# Substitutions in a minibinder against a DUF433 domain-containing protein

The target was a bacterial DUF433 domain-containing protein.

Target sequence: MKKYIISDPNILGGTPIIAGTRIPAKRILYLFRDGYTIEAIHEDYPQLSVEVIDKVIDEIIQNLEACRA

Starting binder sequence: QSLIELFRNLVRIFRIQLLLAKQEGKDVGKNFDINPGPFFKRMEAIEKKLKSKKLKKKVRKVIDEAKKEKKGTAEIFLKAIEKVREIVKEAQ

Folding the sequences together gives this model.
Amino acid sequence: MKKYIISDPNILGGTPIIAGTRIPAKRILYLFRDGYTIEAIHEDYPQLSVEVIDKVIDEIIQNLEACRA
Amino acid sequence: QSLIELFRNLVRIFRIQLLLAKQEGKDVGKNFDINPGPFFKRMEAIEKKLKSKKLKKKVRKVIDEAKKEKKGTAEIFLKAIEKVREIVKEAQ
């Protein structure tokens, strides 16, 4: 399975980011939660394709489901 | 964006708000507050995408009934999502 969200201690102190970027995954989460469409997020982050943003949202949801502590 | 994708994203926003509330330790089964703005925005996009005026009116009724509730609980929005699901199915 491809992972679109990574944590690297050398990037933003290990903050979860979108692979190949310095964009925090929480940035995409909060935009989408607040009602931004995937297309609107792409307009704000042109380096992220609509397809990548869609997969990032799925991975965010999966990560939230796994976090039970 | 297709009607099915619009509905999928409505469900995703609900799922995200539910999961974030559980992470914060809130009681998601009762008077847990859902931020209603993004839900209404997505339901209005579905209303706009529908071609049938009859189905548009059905979605508008779902939106208006959910807005009448004094508290935006997860139960109210889950019921609204299920009604919109049936409307989207009928449009297919």

All structures and effects on binding described here were inferred by computation, not observed in experiments.

## I13T

I13, in the binder's first helix, rested against target F32. The variant with threonine here was a better predicted binder than the starting design and became the baseline. T13 only grazed target F32 and R33, but binder K41 and R42 now met target G35, and R42 gained a hydrogen bond to the target's F32 backbone. The smaller side chain may have let the second helix settle closer.

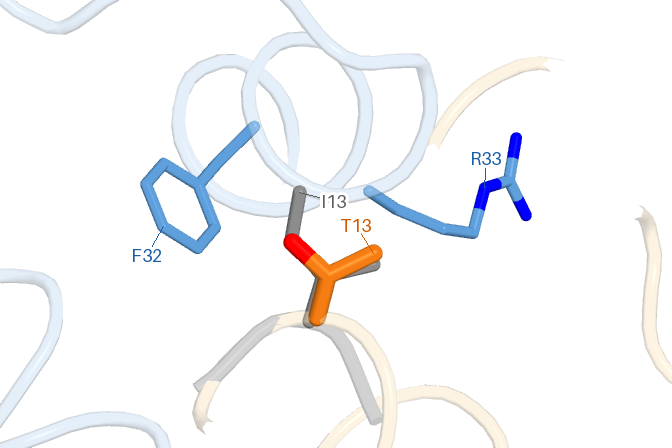
I13T beside target F32 and R33, with the old side chain in gray, the new one in orange and target residues in blue. Each close-up shows one of several predicted models, with close polar atoms joined by dashes; the text follows the consensus of the predictions, so the two can differ.

## R12K + R42N

Binder R12 formed salt bridges with target D54 and D58, hydrogen-bonded to the D54 backbone and lay against F32, I57 and I61. Binder R42 hydrogen-bonded to the target backbone at F32 and Y36 and contacted F32 and G35. The variant was far inferior by the score and was discarded. It could not be placed reliably on the target. Neither replacement reproduces arginine's combination of reach and hydrogen bonding, so either could have been responsible.

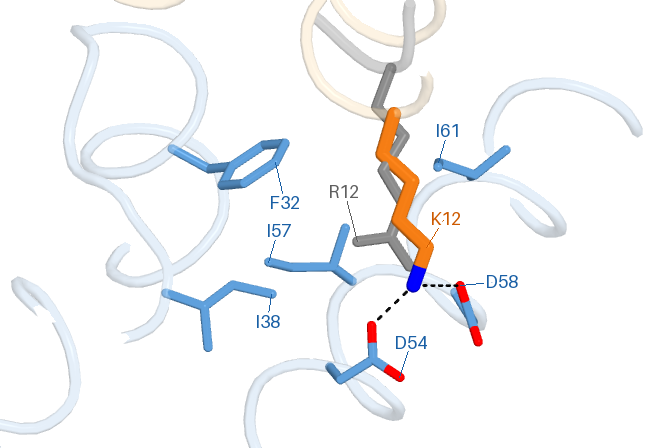
R12K with target F32, D54, I57, D58 and I61.

## Q1R + L20N

Q1, at the binder's N terminus, hydrogen-bonded to target E39, while L20 in the first helix touched target L64. This pair gave a much poorer predicted binder, and the baseline was retained. No dependable binding geometry emerged. Placing a polar amide against a leucine was a plausible cost, although the substitutions were not tested separately.

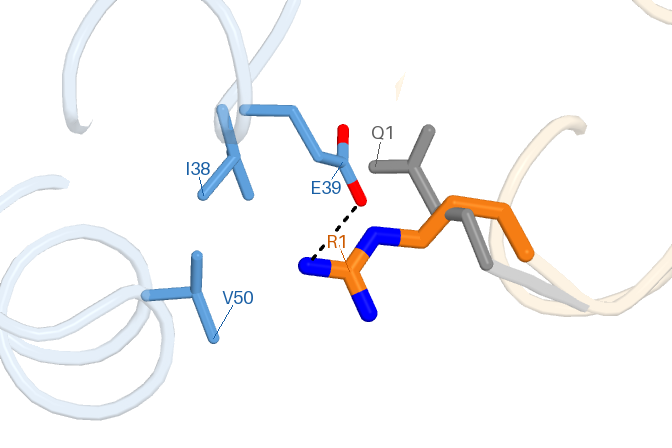
Q1R near target I38, E39 and V50.

## K41M

K41, in the binder's second helix, contacted target G35 and hydrogen-bonded to the backbone of target D34. The methionine variant was comparable by the score and was not adopted. M41 kept the contact with G35 but lacked the hydrogen bond, suggesting that this bond contributed little.

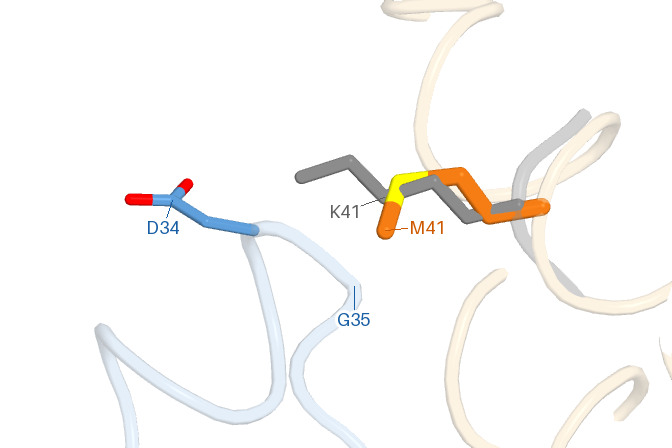
K41M beside target D34 and G35.

## R12K + R42Y

Binder R12 bridged target D54 and D58 and covered the adjacent hydrophobic residues, while binder R42 engaged the target backbone at F32 and Y36. The variant was expected to be a much weaker binder and was dropped. K12 kept the salt bridges and contact with target I61, but lost F32, I57 and the backbone hydrogen bond. Y42 shifted to target T37 and the I38 backbone. Elsewhere, binder I16 lost target R33, although binder N9, T13 and P38 gained packing. Preserving the charge at position 12 was apparently insufficient in this combination.

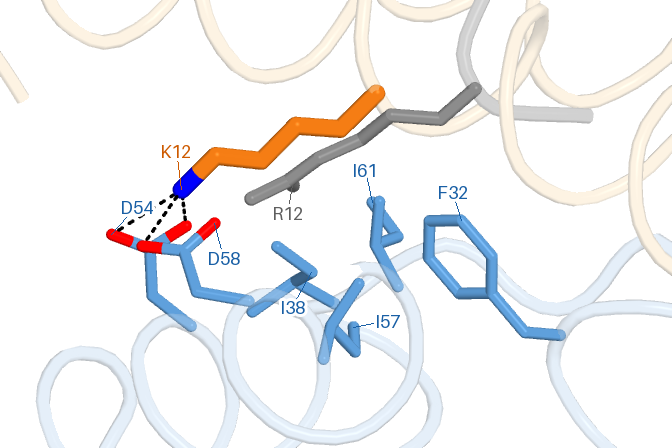
R12K among target F32, I38, D54, I57, D58 and I61.

## I16H

I16, in the binder's first helix, was surrounded by target L29, F32, R33 and I61. Histidine made a far poorer predicted binder, so isoleucine stayed. The modelling yielded no trustworthy arrangement of the complex. This largely hydrophobic site probably could not accommodate a flat, polar ring whose nitrogens need hydrogen-bond partners.

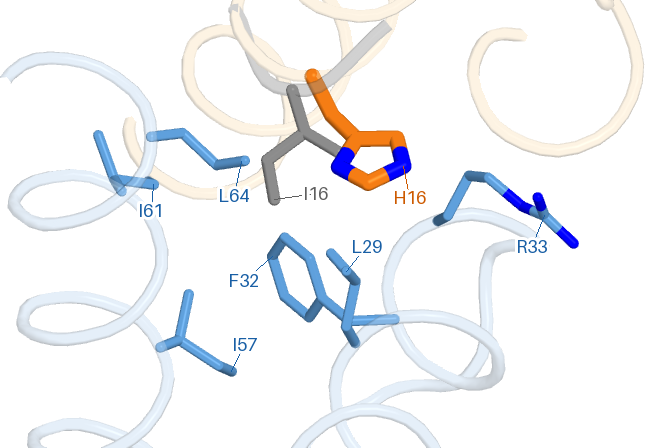
I16H superimposed on the baseline's pose, with target L29, F32, R33 and I61.

## Q17L + K22E

In the binder's first helix, Q17 had no persistent target contact, and K22 lay against the similarly charged target R68. The variant was superior by the score, and both substitutions entered the baseline. E22 formed a salt bridge with R68, L17 brushed target R33, and binder L20 also gained contact with R33. Turning repulsion into attraction was a likely benefit, though its share could not be separated from that of Q17L.

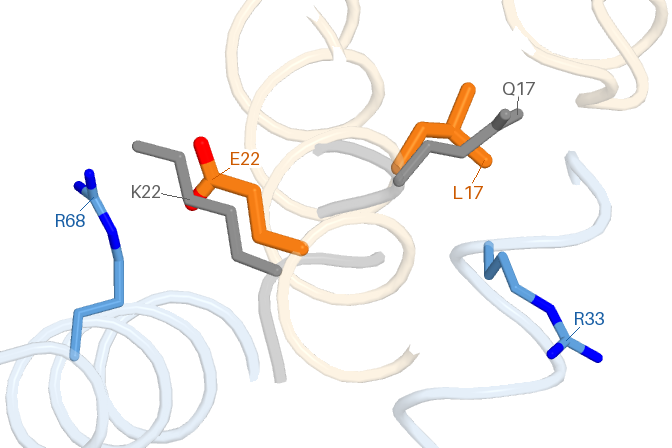
Q17L and K22E with target R33 and R68.

## E22Y + Q23V

Binder E22 was paired with target R68, while its neighbour Q23 lightly touched target L64 and C67. The variant was a poorer predicted binder and was set aside. Y22 leaned on R68 without a salt bridge, V23 remained marginal, and binder L20 gained target L29. The added packing may not have compensated for the lost charge pair.

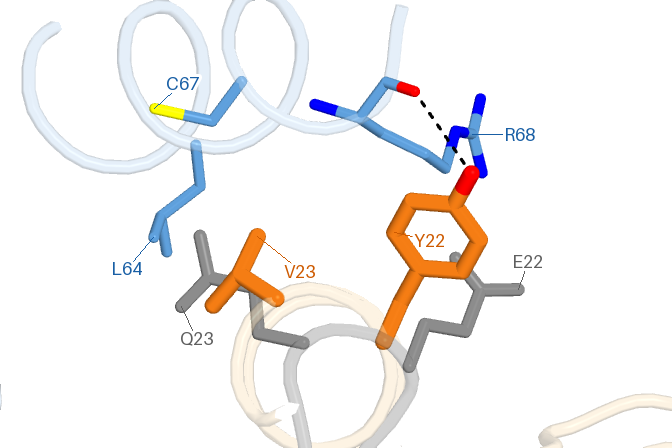
E22Y and Q23V beside target L64, C67 and R68.

## L19W + E22Q

L19, in the binder's first helix, fitted against target L64, E65 and R68, next to the salt bridge made by binder E22. The variant was far inferior by the score, leaving the baseline unchanged. W19 lost E65, Q22 scarcely reached R68, and binder L20 lost L64, although binder R15 gained target I61. The bulky indole may have disturbed local packing while the neutral amide removed an attraction.

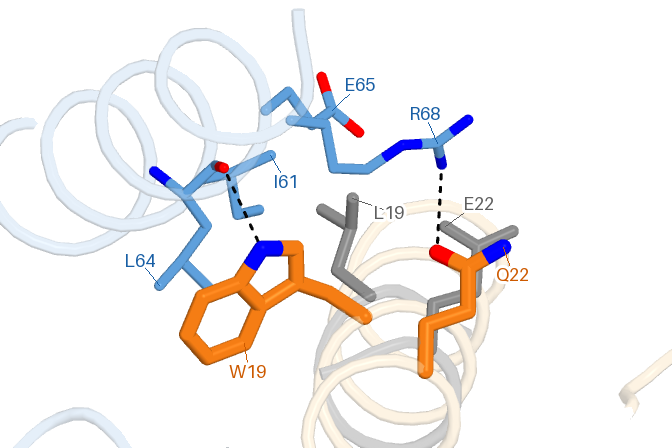
L19W and E22Q with target I61, L64, E65 and R68.

## N9Q + R42H

N9, in the binder's first helix, contacted target F32, and binder R42 donated hydrogen bonds to the target backbone at F32 and Y36. The variant was expected to be a weaker binder and was not kept. Q9 added packing and a backbone hydrogen bond at target I38. H42 retained the interactions with target F32 and G35 but lost the bond to Y36, so its shorter reach may have outweighed that gain.

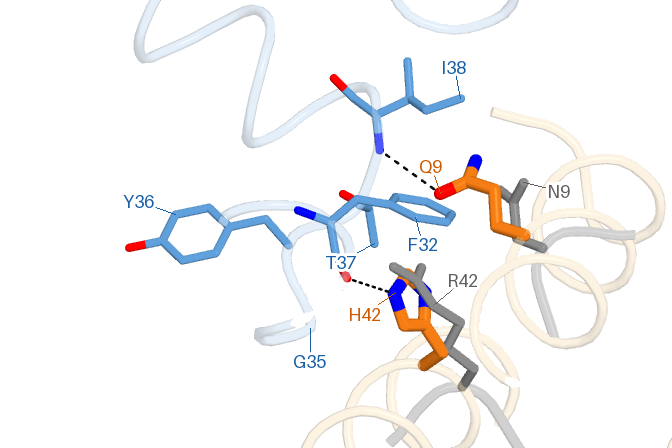
N9Q and R42H near target F32, G35, Y36 and I38.

## K41R

In the current baseline, binder K41 lay against G35 in a target loop. Arginine left predicted binding essentially unchanged, and lysine was retained. R41 exchanged that contact for a hydrogen bond to the backbone of target D34. As with methionine, the result suggested that this bond mattered little.

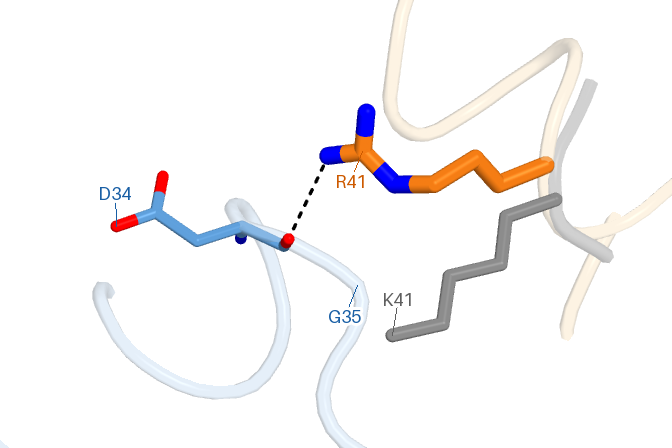
K41R next to target D34 and G35.

## Q1R + K41L

Binder Q1 touched target E39, and binder K41 touched target G35. The variant was about level with the baseline by the score and was not carried forward. R1 formed a salt bridge with E39, L41 only skimmed G35, and binder L20 gained target L29. A charge pair at a presumably mobile terminus may have been worth little. The tolerance of Q1R here also pointed to L20N as the likelier cause of the earlier Q1R + L20N result.

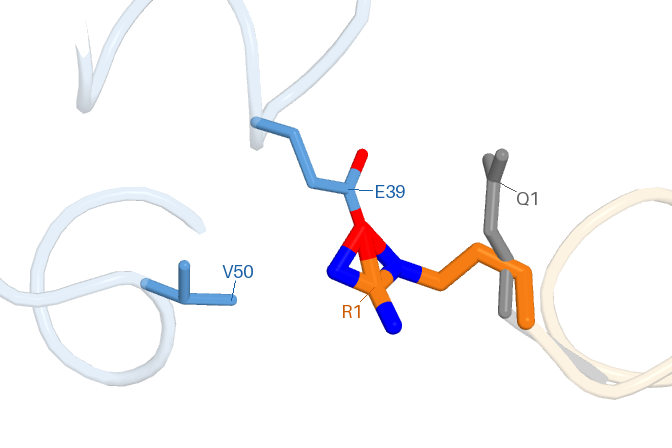
Q1R with target E39 and V50.

## N9R + R12I

Binder N9 met target F32, one helical turn from binder R12 and its salt bridges to target D54 and D58. The variant was a much poorer predicted binder and was rejected. Its position on the target remained uncertain. Isoleucine cannot pair with aspartates, and an arginine at position 9 apparently could not stand in for the one removed.

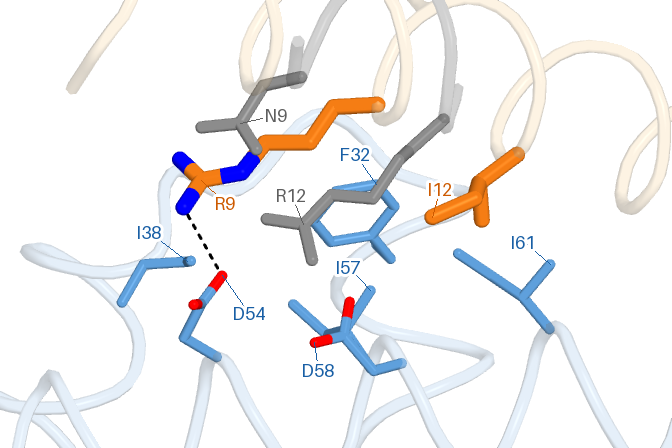
N9R and R12I with target F32, I38, D54 and D58.

## Q23L

Q23, in the binder's first helix, made only glancing contact with target L64 and C67. The leucine variant was expected to bind about as well as the baseline and was not adopted. L23 settled against target C67 and R68, and binder E22 also packed more closely with R68. These added contacts did not explain the unchanged outcome.

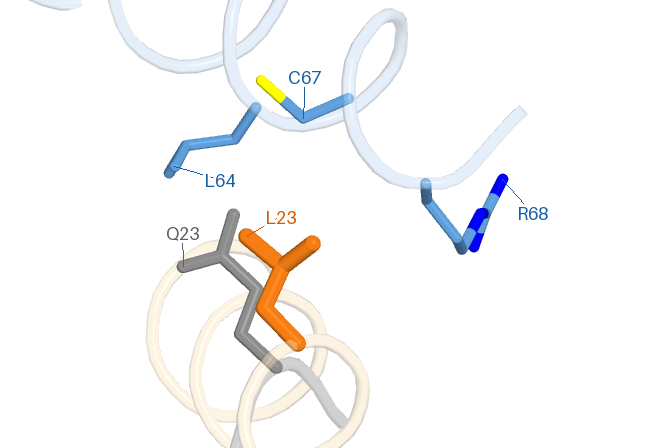
Q23L beside target L64, C67 and R68.

## L17A + L19F

Binder L17 lightly touched target R33, while binder L19 contacted target L64, E65 and R68. The variant was far inferior by the score, and both leucines stayed. A17 had no lasting target contact, F19 lost R68, and binder L20 lost L64. That last loss had also accompanied W19, suggesting that aromatic rings at position 19 displaced the neighbouring leucine, although neither was tested alone.

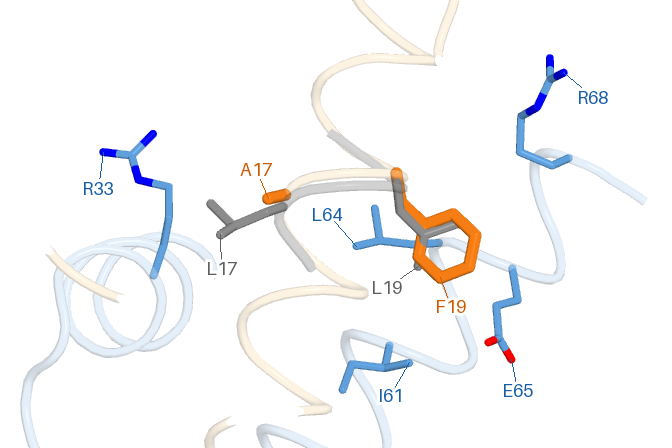
L17A and L19F with target R33, L64, E65 and R68.

## E22Q + R42G

Binder E22 formed the salt bridge to target R68, and binder R42 held target F32, G35 and Y36. Replacing both was expected to give a much weaker binder, and the baseline stood. Q22 made only faint contact with R68, and G42 had no stable partner, although binder L20 gained target L29. Both sets of lost polar interactions probably contributed, and glycine may also have destabilized the second helix.

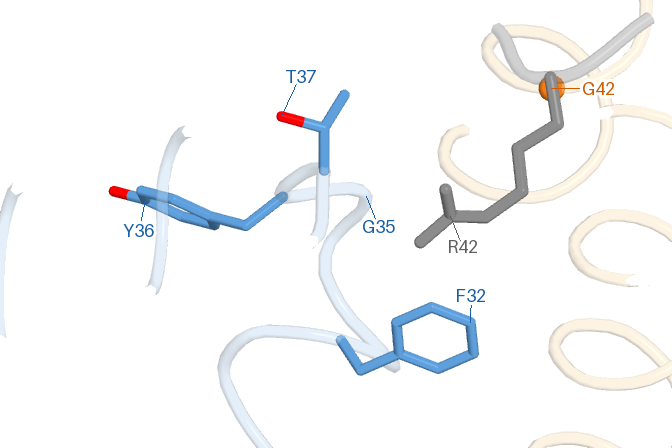
R42G near target F32, G35, Y36 and T37.

## L17F + F39L

Binder L17 just reached target R33, whereas F39 in the binder's second helix had no consistent target contact. The variant was a better predicted binder and became the baseline. F17 packed against R33 as binder L20 lost that contact, and L39 still had no regular target partner. An aromatic face can interact favorably with arginine, but L39 might also have helped by adjusting packing within the binder.

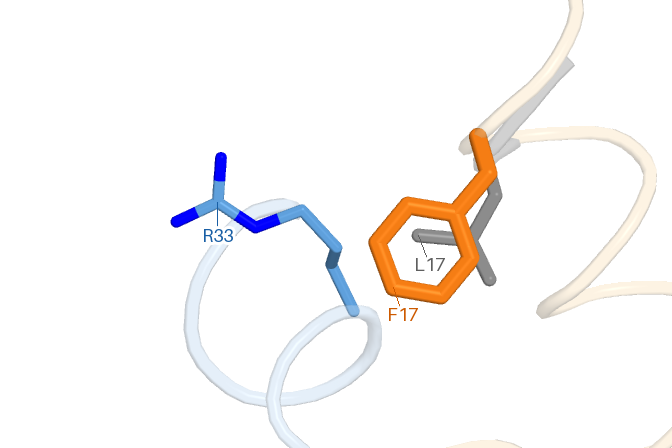
L17F beside target R33.

## Q1Y + R42V

Binder Q1 hydrogen-bonded to target E39, and binder R42 to the target backbone at F32 and Y36. The variant was far inferior by the score and was discarded. Y1 moved to target I38, while V42 kept only contact with target G35. Valine's side chain cannot donate hydrogen bonds, a likely cost, though Q1Y may have contributed.

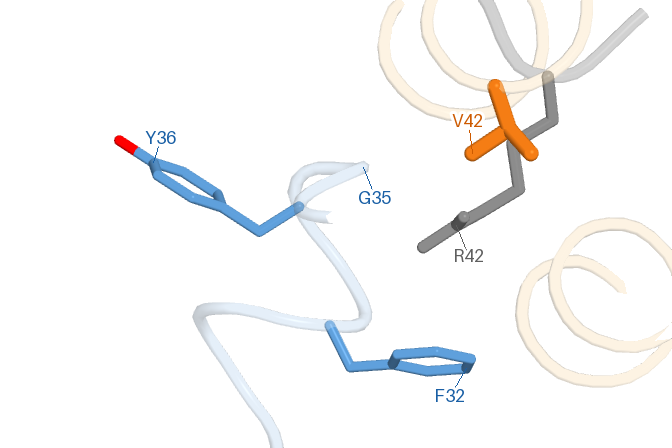
R42V with target F32, G35 and Y36.

## The final design and what the predictions favored

The best design carried I13T + Q17F + K22E + F39L, with position 17 having passed through leucine. It was a far better predicted binder than the starting design, and its interface was modelled with confidence.

Final binder sequence: QSLIELFRNLVRTFRIFLLLAEQEGKDVGKNFDINPGPLFKRMEAIEKKLKSKKLKKKVRKVIDEAKKEKKGTAEIFLKAIEKVREIVKEAQ

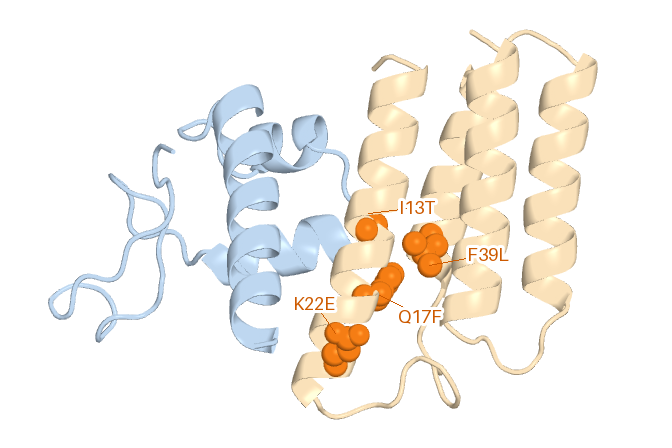
The final complex, with the target in pale blue, the binder in pale orange and side chains that differ from the start as orange spheres.

The predictions favored a first helix with an aliphatic center: binder I16 against target L29, F32, R33 and I61, and binder L19 and L20 around target L64. Complementary charges flanked it, with binder R8 and R12 facing target D54 and D58, binder R15 facing target E65, and binder E22 facing target R68. The roles of R8 and R15 rested on modelled contacts alone. Threonine was preferred to isoleucine at binder position 13, and phenylalanine at 17, against target R33, was favored together with L39.

On the second helix, the predictions favored arginine at position 42, long enough to hydrogen-bond to the target backbone at both F32 and Y36. Every variant replacing binder R12 or R42 was a poorer predicted binder, although each carried a second substitution. Histidine at 16 was disfavored on its own, while the evidence against asparagine at 20, aromatic rings at 19 and neutral residues at 22 came from paired substitutions. Binder positions 1, 23 and 41 tolerated some changes, but new contacts there brought no predicted gain.